# Redesigning a nanobody against a bacterial insertion element IS402-like domain-containing protein

Target sequence: MTRKAYDTDLTDQEWAHLESYFSKHRTYKWSKRELVNATLYITKTGCQWRMLPHDFPPYPTVWSFFRRAKESGLWDTILTELVKKSD

Starting nanobody, numbered sequentially along the chain: QVQLQESGGGLVQAGGSLRLSCAASGTIVSINIMGWYRQAPGKEREFVAAILPGGITDYADSVKGRFTISRDNAKNTVYLQMNSLKPEDTAVYYCAVLLANRRSLSLVYYWGQGTQVTVSS

Folding the sequences together gives this model.
Amino acid sequence: MTRKAYDTDLTDQEWAHLESYFSKHRTYKWSKRELVNATLYITKTGCQWRMLPHDFPPYPTVWSFFRRAKESGLWDTILTELVKKSD
Amino acid sequence: QVQLQESGGGLVQAGGSLRLSCAASGTIVSINIMGWYRQAPGKEREFVAAILPGGITDYADSVKGRFTISRDNAKNTVYLQMNSLKPEDTAVYYCAVLLANRRSLSLVYYWGQGTQVTVSS
């Protein structure tokens, strides 16, 4: 079942620009698109971590994703692509 | 606004222990992800440990089993207990809080001034 859409969510076009930067291996438990969406929800709303809506991945999982993405340079690449895109 | 003050660094022999403290302003410690990073001369700042608001902890592989992060919400303080210290643990240790920055659309670390830890062989 598809969760409620938030104004902070990636559009299909935005995700299409990002998708190739993620592994094509499908063994990961949580959707990479959903992990990015959860991170953007926090950055755009400023909500406390424990207040992340439960229809996103659990906030500890979002933290682990963000830390690894930031360390690898992936998060900076994601932000660059989102700024560069034209709708 | 965000103020982080580290203490507890020093010189210790290999195999020894130190406990670092990070005093934070306000209620920052109870509601945010707090962490420790370190930077040795000529190296990039690297992740050491984090503690999440619900008490979940995360550690770099190089320190697992030797370091323990904890917090005291009443004192607005985060601790790093460092046991079985090795010369390669020598670095400036920084306390950090991770906050949302709407301007950059990113989570951004805010750092203390750092405290030196030196482990002699």
């Amino acid at each position: 079942m598809t969760r409620k859409a938030y104004d902070t969510d990636l559009t299909d076009q935005e995700w299409a620009h990002l998708e190739s930067y993620f592994s094509k291996h499908r063994t990961y438990k949580w959707s990479k698109r959903e992990l990015v969406n959860a991170t953007l929800y926090i950055t755009k709303t400023g909500c406390q971590w424990r207040m992340l809506p439960h229809d996103f991945p659990p906030y500890p999982t979002v933290w682990s994703f963000f830390r690894r993405a930031k360390e690898s340079g992936l998060w900076d690449t994601i932000l660059t692509e989102l700024v560069k895109k034209s709708d | 606004q965000v103020q982080l003050q580290e203490s507890g660094g020093g010189l210790v022999q290999a195999g020894g222990s130190l406990r670092l403290s990070c005093a934070a302003s306000g209620t920052i410690v109870s509601i945010n992800i707090m962490g420790w990073y370190r930077q040795a001369p000529g190296k990039e700042r690297e992740f050491v440990a984090a503690i999440l608001p619900g008490g979940i902890t995360d550690y770099a592989d190089s320190v697992k089993g030797r370091f323990t992060i904890s917090r005291d919400n009443a004192k607005n303080t985060v601790y790093l207990q460092m046991n079985s210290l090795k010369p390669e643990d020598t670095a400036v240790y920084y306390c950090a809080v991770l906050l949302a920055n709407r301007r950059s659309l990113s989570l951004v670390y805010y750092w203390g001034q750092g405290t030196q830890v030196t482990v002699s062989s």

Every structure and binding outcome described here comes from computation rather than measurement.

## G54D

The backbone of the binder's Gly54, in CDR2, hydrogen-bonds to target Tyr59. What happens when aspartate supplies a side chain?

The change is predicted to strengthen binding, making this mutant the current lead. Asp54 keeps the backbone bond while its side chain also hydrogen-bonds to and packs against Tyr59. A carboxylate suits a tyrosine hydroxyl, which probably outweighs the loss of binder Asp58's hydrogen bond to target Trp63.

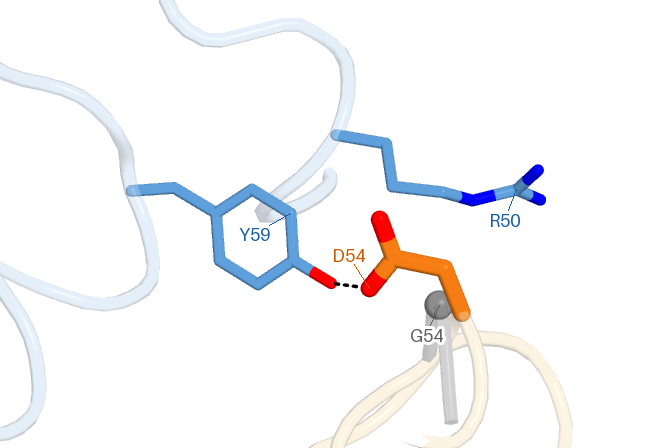
G54D beside Arg50 and Tyr59, with the old side chain gray, the new one orange and target residues blue. Here and below, any dashes link polar atoms that lie close in one sampled model; only those that persist from model to model count as bonds in the text.

## I56S/L107R

Ile56 in CDR2 rests on target Pro60, and Leu107 in CDR3 on target Trp49 and Phe66. Can polar residues take their places?

The mutant ranks far lower, with no reliable docked structure. A charge against aromatic rings may be costly, though serine also gives up nonpolar surface.

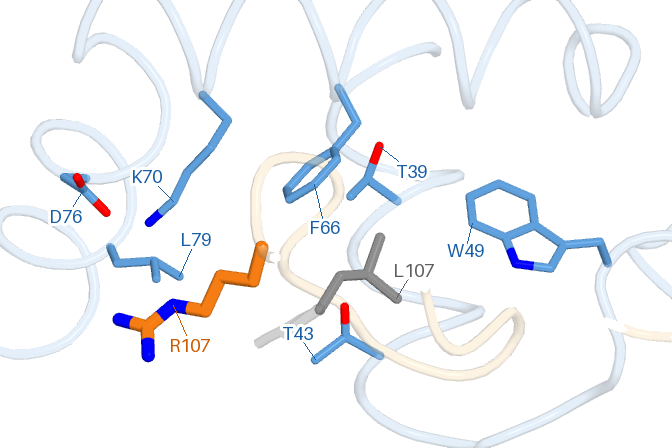
L107R overlaid on the earlier pose, near target Trp49, Phe66 and Lys70.

## I33L/L98S

Ile33 in CDR1 and Leu98 in CDR3 both touch target Trp49 and Trp63, and Leu98 also reaches Phe66. How do an isomer at 33 and a serine at 98 fare?

Predicted binding weakens sharply, and the binder finds no dependable placement. Serine is probably too small and polar for this aromatic patch, but this pair cannot apportion blame.

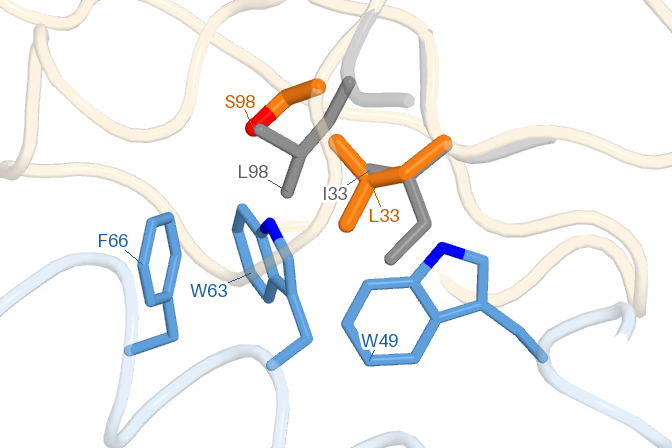
L98S and I33L superimposed on the earlier pose, with target Trp49, Trp63 and Phe66.

## L52I/S106I

Leu52 in CDR2 lies against target Tyr59, Pro60 and Trp63, while Ser106 in CDR3 only grazes target Thr43, Trp75 and Leu79. Does isoleucine suit both sites?

This pair ranks far below the current lead and yields no trustworthy complex. Branching close to the backbone could disturb either loop, but there are no new contacts to judge by.

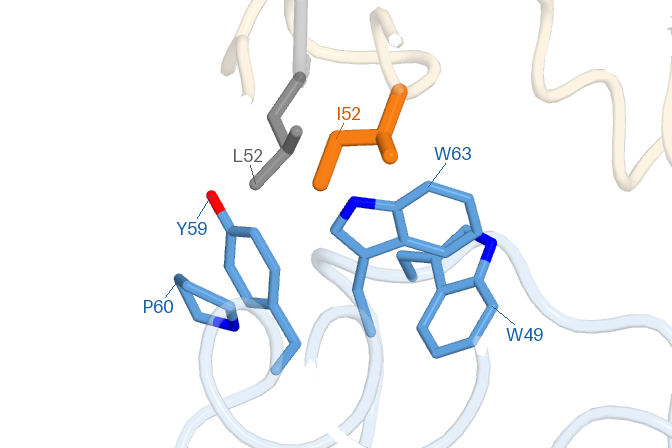
L52I among target Trp49, Tyr59, Pro60 and Trp63.

## I56L/L107T

Suppose Ile56, on target Pro60, becomes leucine, and Leu107, on target Trp49 and Phe66, becomes threonine. Are these milder changes tolerated?

Binding is predicted to weaken greatly, with the docking left uncertain. Threonine may be too short to reach the rings, although the change at 56 could also contribute.

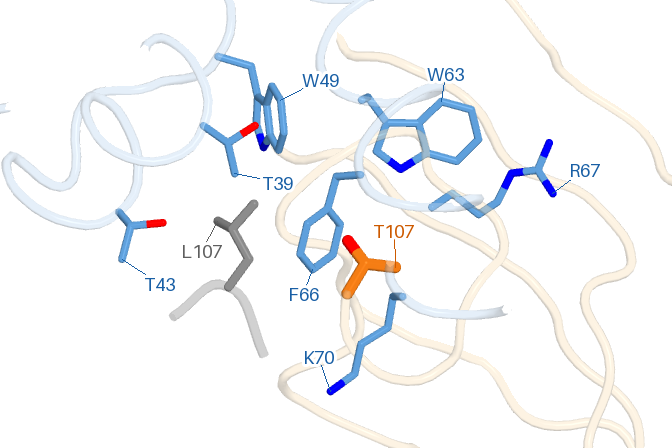
L107T placed on the earlier pose, near target Thr43, Trp49 and Phe66.

## I33L

Ile33 packs against target Trp49 and Trp63. What does leucine do here on its own?

It ranks lower. Leu33 touches the same tryptophans, but contacts shift in CDR3, where Ala100 leaves target Thr43, so side-chain shape seems to matter. Because the complex survives, the collapse of I33L/L98S probably required the serine.

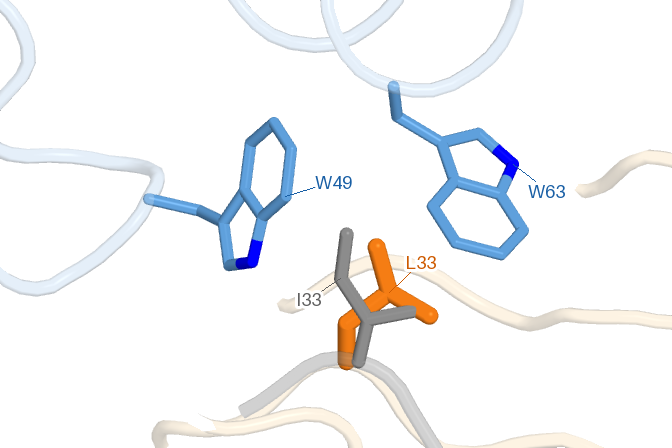
I33L against target Trp49 and Trp63.

## I31S/L107S

Ile31 in CDR1 touches target Gln48, and Leu107 covers target Trp49 and Phe66. Will serine serve in both places?

The mutant falls far down the ranking, without a credible binding mode. Leu107 is the common factor with I56S/L107R and I56L/L107T, which suggests that its nonpolar packing matters, though it is never changed alone.

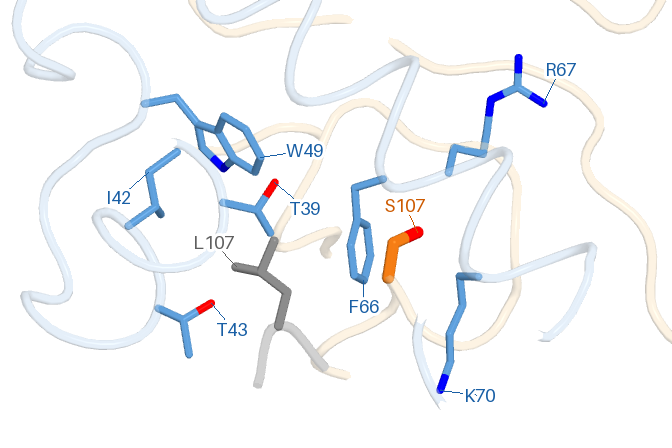
L107S overlaid on the earlier pose, near target Ile42, Trp49 and Phe66.

## L98Y/Y109F

Leu98 contacts target Trp49, Trp63 and Phe66, whereas Tyr109 in CDR3 merely brushes target Trp63 and Arg67. What comes of adding a ring at 98 and removing the hydroxyl at 109?

Together they are predicted to weaken binding. Tyr98 retains only Trp63, Phe109 skims target Lys70, and binder Ala100 loses target Thr43. The ring at 98 may fit poorly, but the missing hydroxyl could matter too.

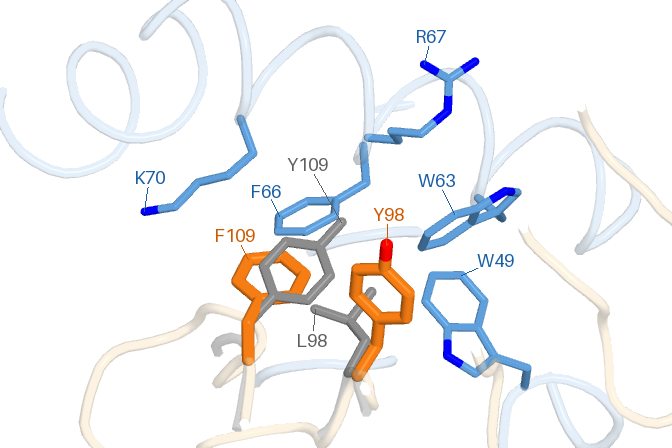
L98Y and Y109F with target Trp49, Trp63, Phe66, Arg67 and Lys70.

## L98I/A100V

Leu98 sits on the target's Trp49, Trp63 and Phe66, and nearby Ala100 touches target Thr43. How does the loop respond to isoleucine and valine?

The mutant ranks higher and becomes the current lead, carrying these changes along with G54D. Ile98 keeps only Trp63, but Val100 reaches Trp49 as well as Thr43. Binder Arg102 packs onto target Thr45 and Gly46, and Asp58 regains its bond to Trp63. Valine plausibly fills spare room, although neither change is tested separately.

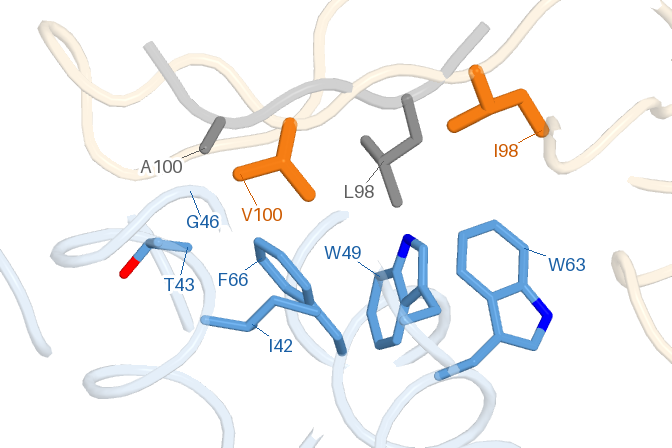
A100V and L98I near target Thr43, Trp49 and Trp63.

## I33L/V100Y

Ile33 touches target Trp49 and Trp63, and Val100 touches target Thr43 and Trp49. What if leucine at 33 accompanies tyrosine at 100?

Much weaker binding is predicted. Both positions lose Trp49, and several CDR2 contacts disappear, despite new bonds to target Glu71. I33L is already unfavorable alone, and the bulky tyrosine may add to the cost by pushing the binder off Trp49.

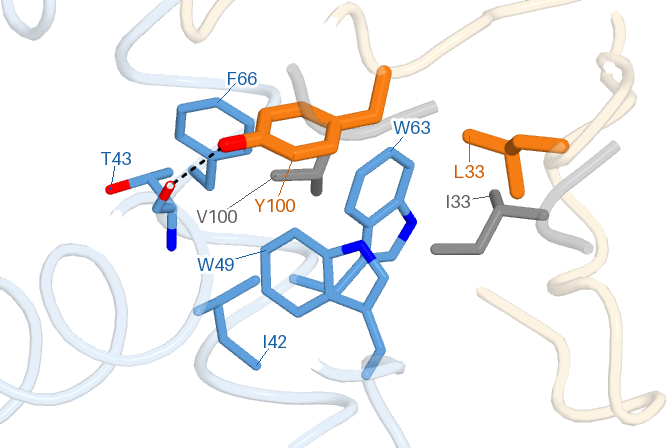
V100Y and I33L around target Thr43, Trp49 and Trp63.

## V100L/L107F

Val100 meets target Thr43 and Trp49, while Leu107 now lies against target Trp63, Phe66 and Lys70. Is there room for larger hydrophobic residues?

The result ranks far lower. Leu100 trades Trp49 for target Gly46, and Phe107 packs on target Ile42, Thr43, Trp49 and Phe66. Binder Arg102 loses its hold on the target's Lys44 backbone, Thr45 and Gly46, suggesting that the added bulk displaces part of CDR3.

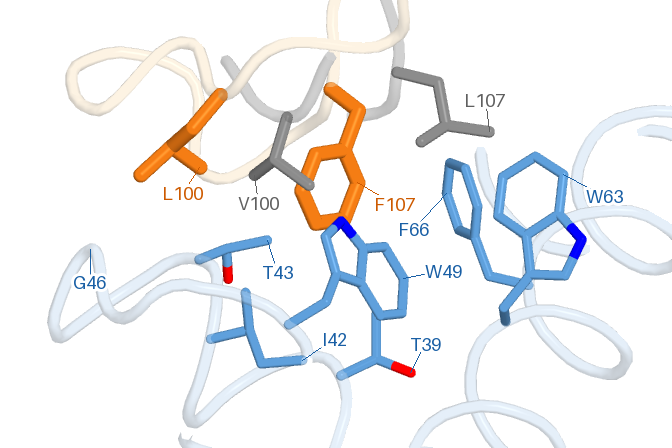
L107F and V100L near target Ile42, Thr43, Gly46, Trp49 and Phe66.

## D58Y/S106E

Asp58 in CDR2 hydrogen-bonds to target Trp63 and forms a salt bridge with Arg67. Ser106 has only faint contacts, including target Lys70. What follows from tyrosine at 58 and glutamate at 106?

Predicted binding drops steeply, and the binder shifts position. Tyr58 bonds to the backbone of target Pro60 and Thr61, and Glu106 pairs with Lys70. These gains apparently cannot offset losing the Arg67 bridge and contacts elsewhere, such as binder Ile33 on target Trp49.

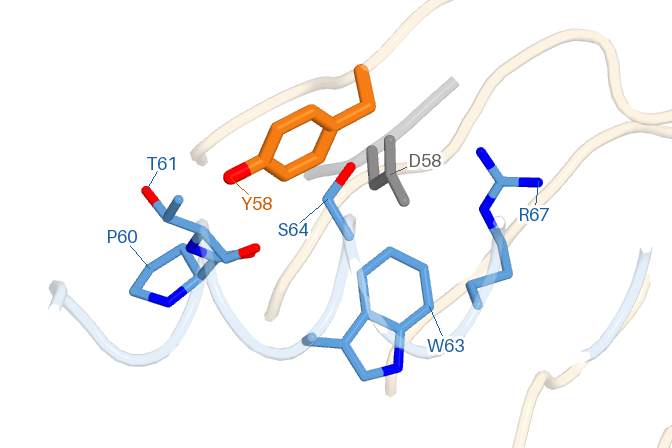
D58Y with target Pro60, Thr61, Trp63, Ser64 and Arg67.

## I33N/L52W

Ile33 lies on target Trp49 and Trp63, and Leu52 on target Tyr59, Pro60 and Trp63. How do asparagine and tryptophan compare?

They rank far lower. Asn33 hardly reaches the tryptophans. Trp52 keeps leucine's partners, but its neighbors Ala50 and Asp54 lose their packing on the target. Lost nonpolar contact at 33 and crowding at 52 are both plausible causes.

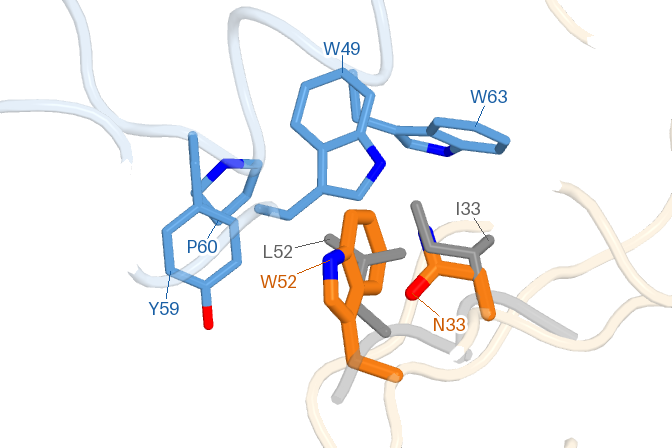
L52W and I33N beside target Trp49, Tyr59, Pro60 and Trp63.

## P53Y/D58E

Pro53 in CDR2 packs on target Arg50, and Asp58 engages target Trp63 and Arg67. What is the effect of tyrosine at 53 with a longer acid at 58?

This combination is predicted to strengthen binding, and both changes join the current lead. Tyr53 makes no lasting target contact. Glu58 keeps the Trp63 hydrogen bond and Arg67 salt bridge while adding a bond to target Ser64, and framework Tyr37 now bonds to target Glu71. Glutamate's reach is an appealing explanation, but removing proline could also help the loop settle.

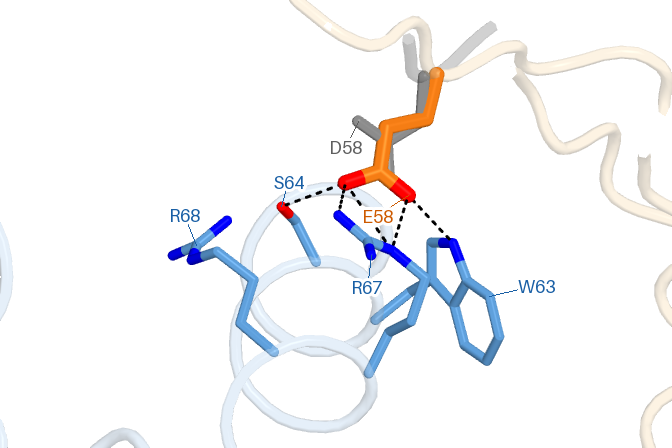
D58E near target Trp63, Ser64, Arg67 and Arg68.

## L52R/Y109R

Leu52 packs on target Tyr59 and Trp63, and Tyr109 now touches and hydrogen-bonds to target Glu71. Can arginine fill both roles?

The mutant ranks far lower, and no convincing complex emerges. Arginine could in principle pair with Glu71, but it may fit badly among the rings around 52 or fail to replace tyrosine's packing.

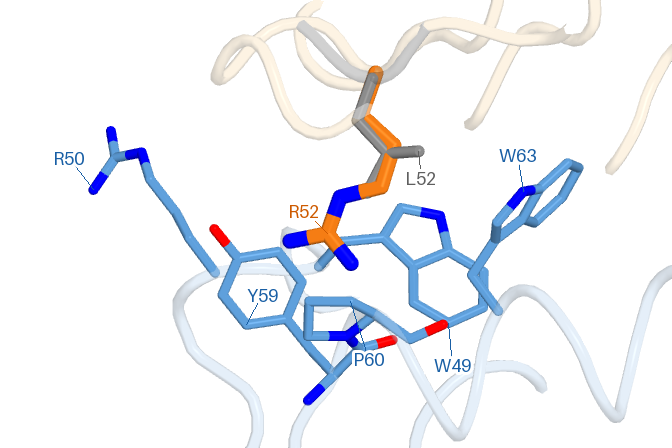
L52R superimposed on the earlier pose, near target Tyr59, Pro60 and Trp63.

## E58S

Glu58 bonds to target Trp63, Ser64 and Arg67. Is a serine hydroxyl enough here?

The change is predicted to weaken binding. Ser58 scarcely reaches Trp63 and Ser64, and the salt bridge is gone. With no accompanying change, this supports a role for glutamate's charge, length or both.

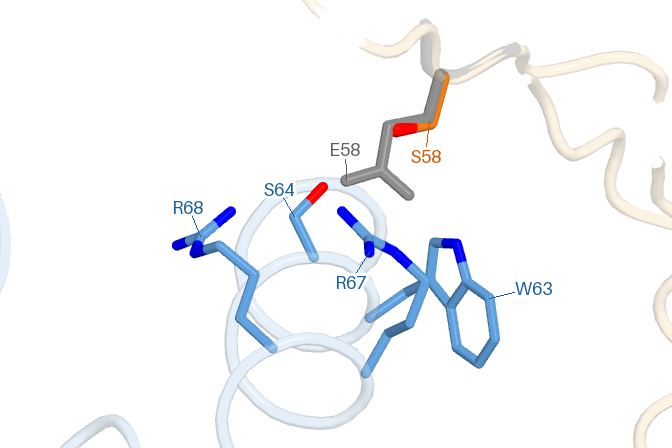
E58S with target Trp63, Ser64, Arg67 and Arg68.

## Y109Q

Tyr109 packs against target Glu71 and hydrogen-bonds to it. Can glutamine, also a hydrogen-bond donor, stand in?

It ranks far below the current lead. Gln109 has no stable target contact, and binder Tyr37 loses Glu71 too. The rigid ring probably positions the hydroxyl and supports this whole edge of the interface.

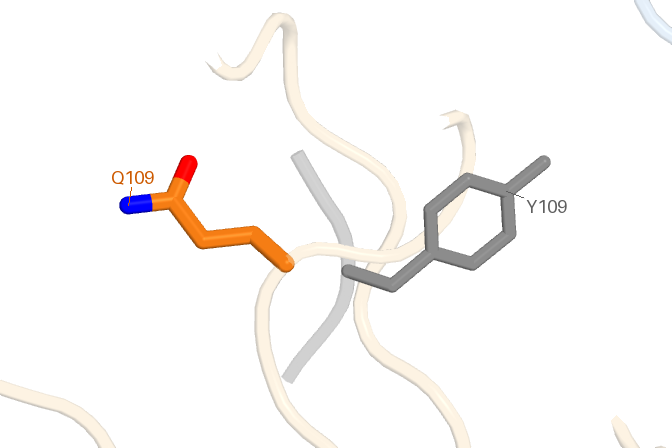
Y109Q with the earlier binder overlaid on the new pose and no target residue close enough to draw.

## What this target wants from a binder

The best design combines G54D, L98I/A100V and P53Y/D58E. It ranks far above the starting nanobody, and its interface is predicted with confidence.

Final sequence: QVQLQESGGGLVQAGGSLRLSCAASGTIVSINIMGWYRQAPGKEREFVAAILYDGITEYADSVKGRFTISRDNAKNTVYLQMNSLKPEDTAVYYCAVILVNRRSLSLVYYWGQGTQVTVSS

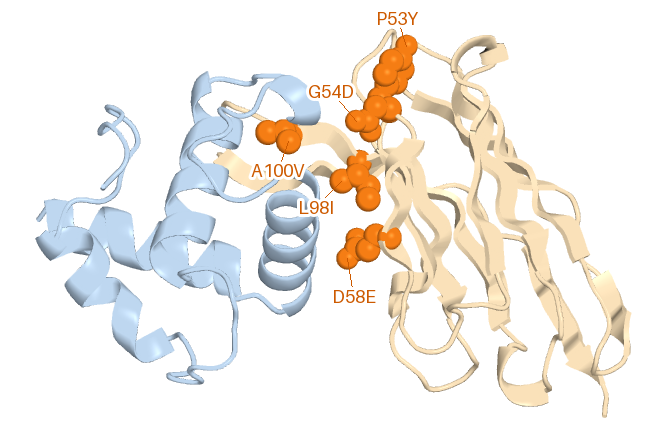
The final complex, with the target pale blue, the binder pale orange and side chains that differ from the start as orange spheres.

The predictions favor covering the target's Trp49, Tyr59, Trp63 and Phe66 with moderately sized aliphatic side chains: binder Ile33, Leu52, Ile98, Val100 and Leu107. Shape appears important, since even leucine at 33 ranks lower. The evidence for the other positions comes from paired changes.

Around that core, they favor well-placed polar groups: Asp54 for target Tyr59, Glu58 for target Trp63, Ser64 and Arg67, and Tyr109, alongside Tyr37, for target Glu71. Binder Arg102, never itself changed, holds the backbone of target Lys44.

They disfavor mutants that put polar, charged or bulky aromatic residues into the core, remove the acid at 58, or replace the tyrosine at 109. A new contact seems to help most when the surrounding fit is largely preserved.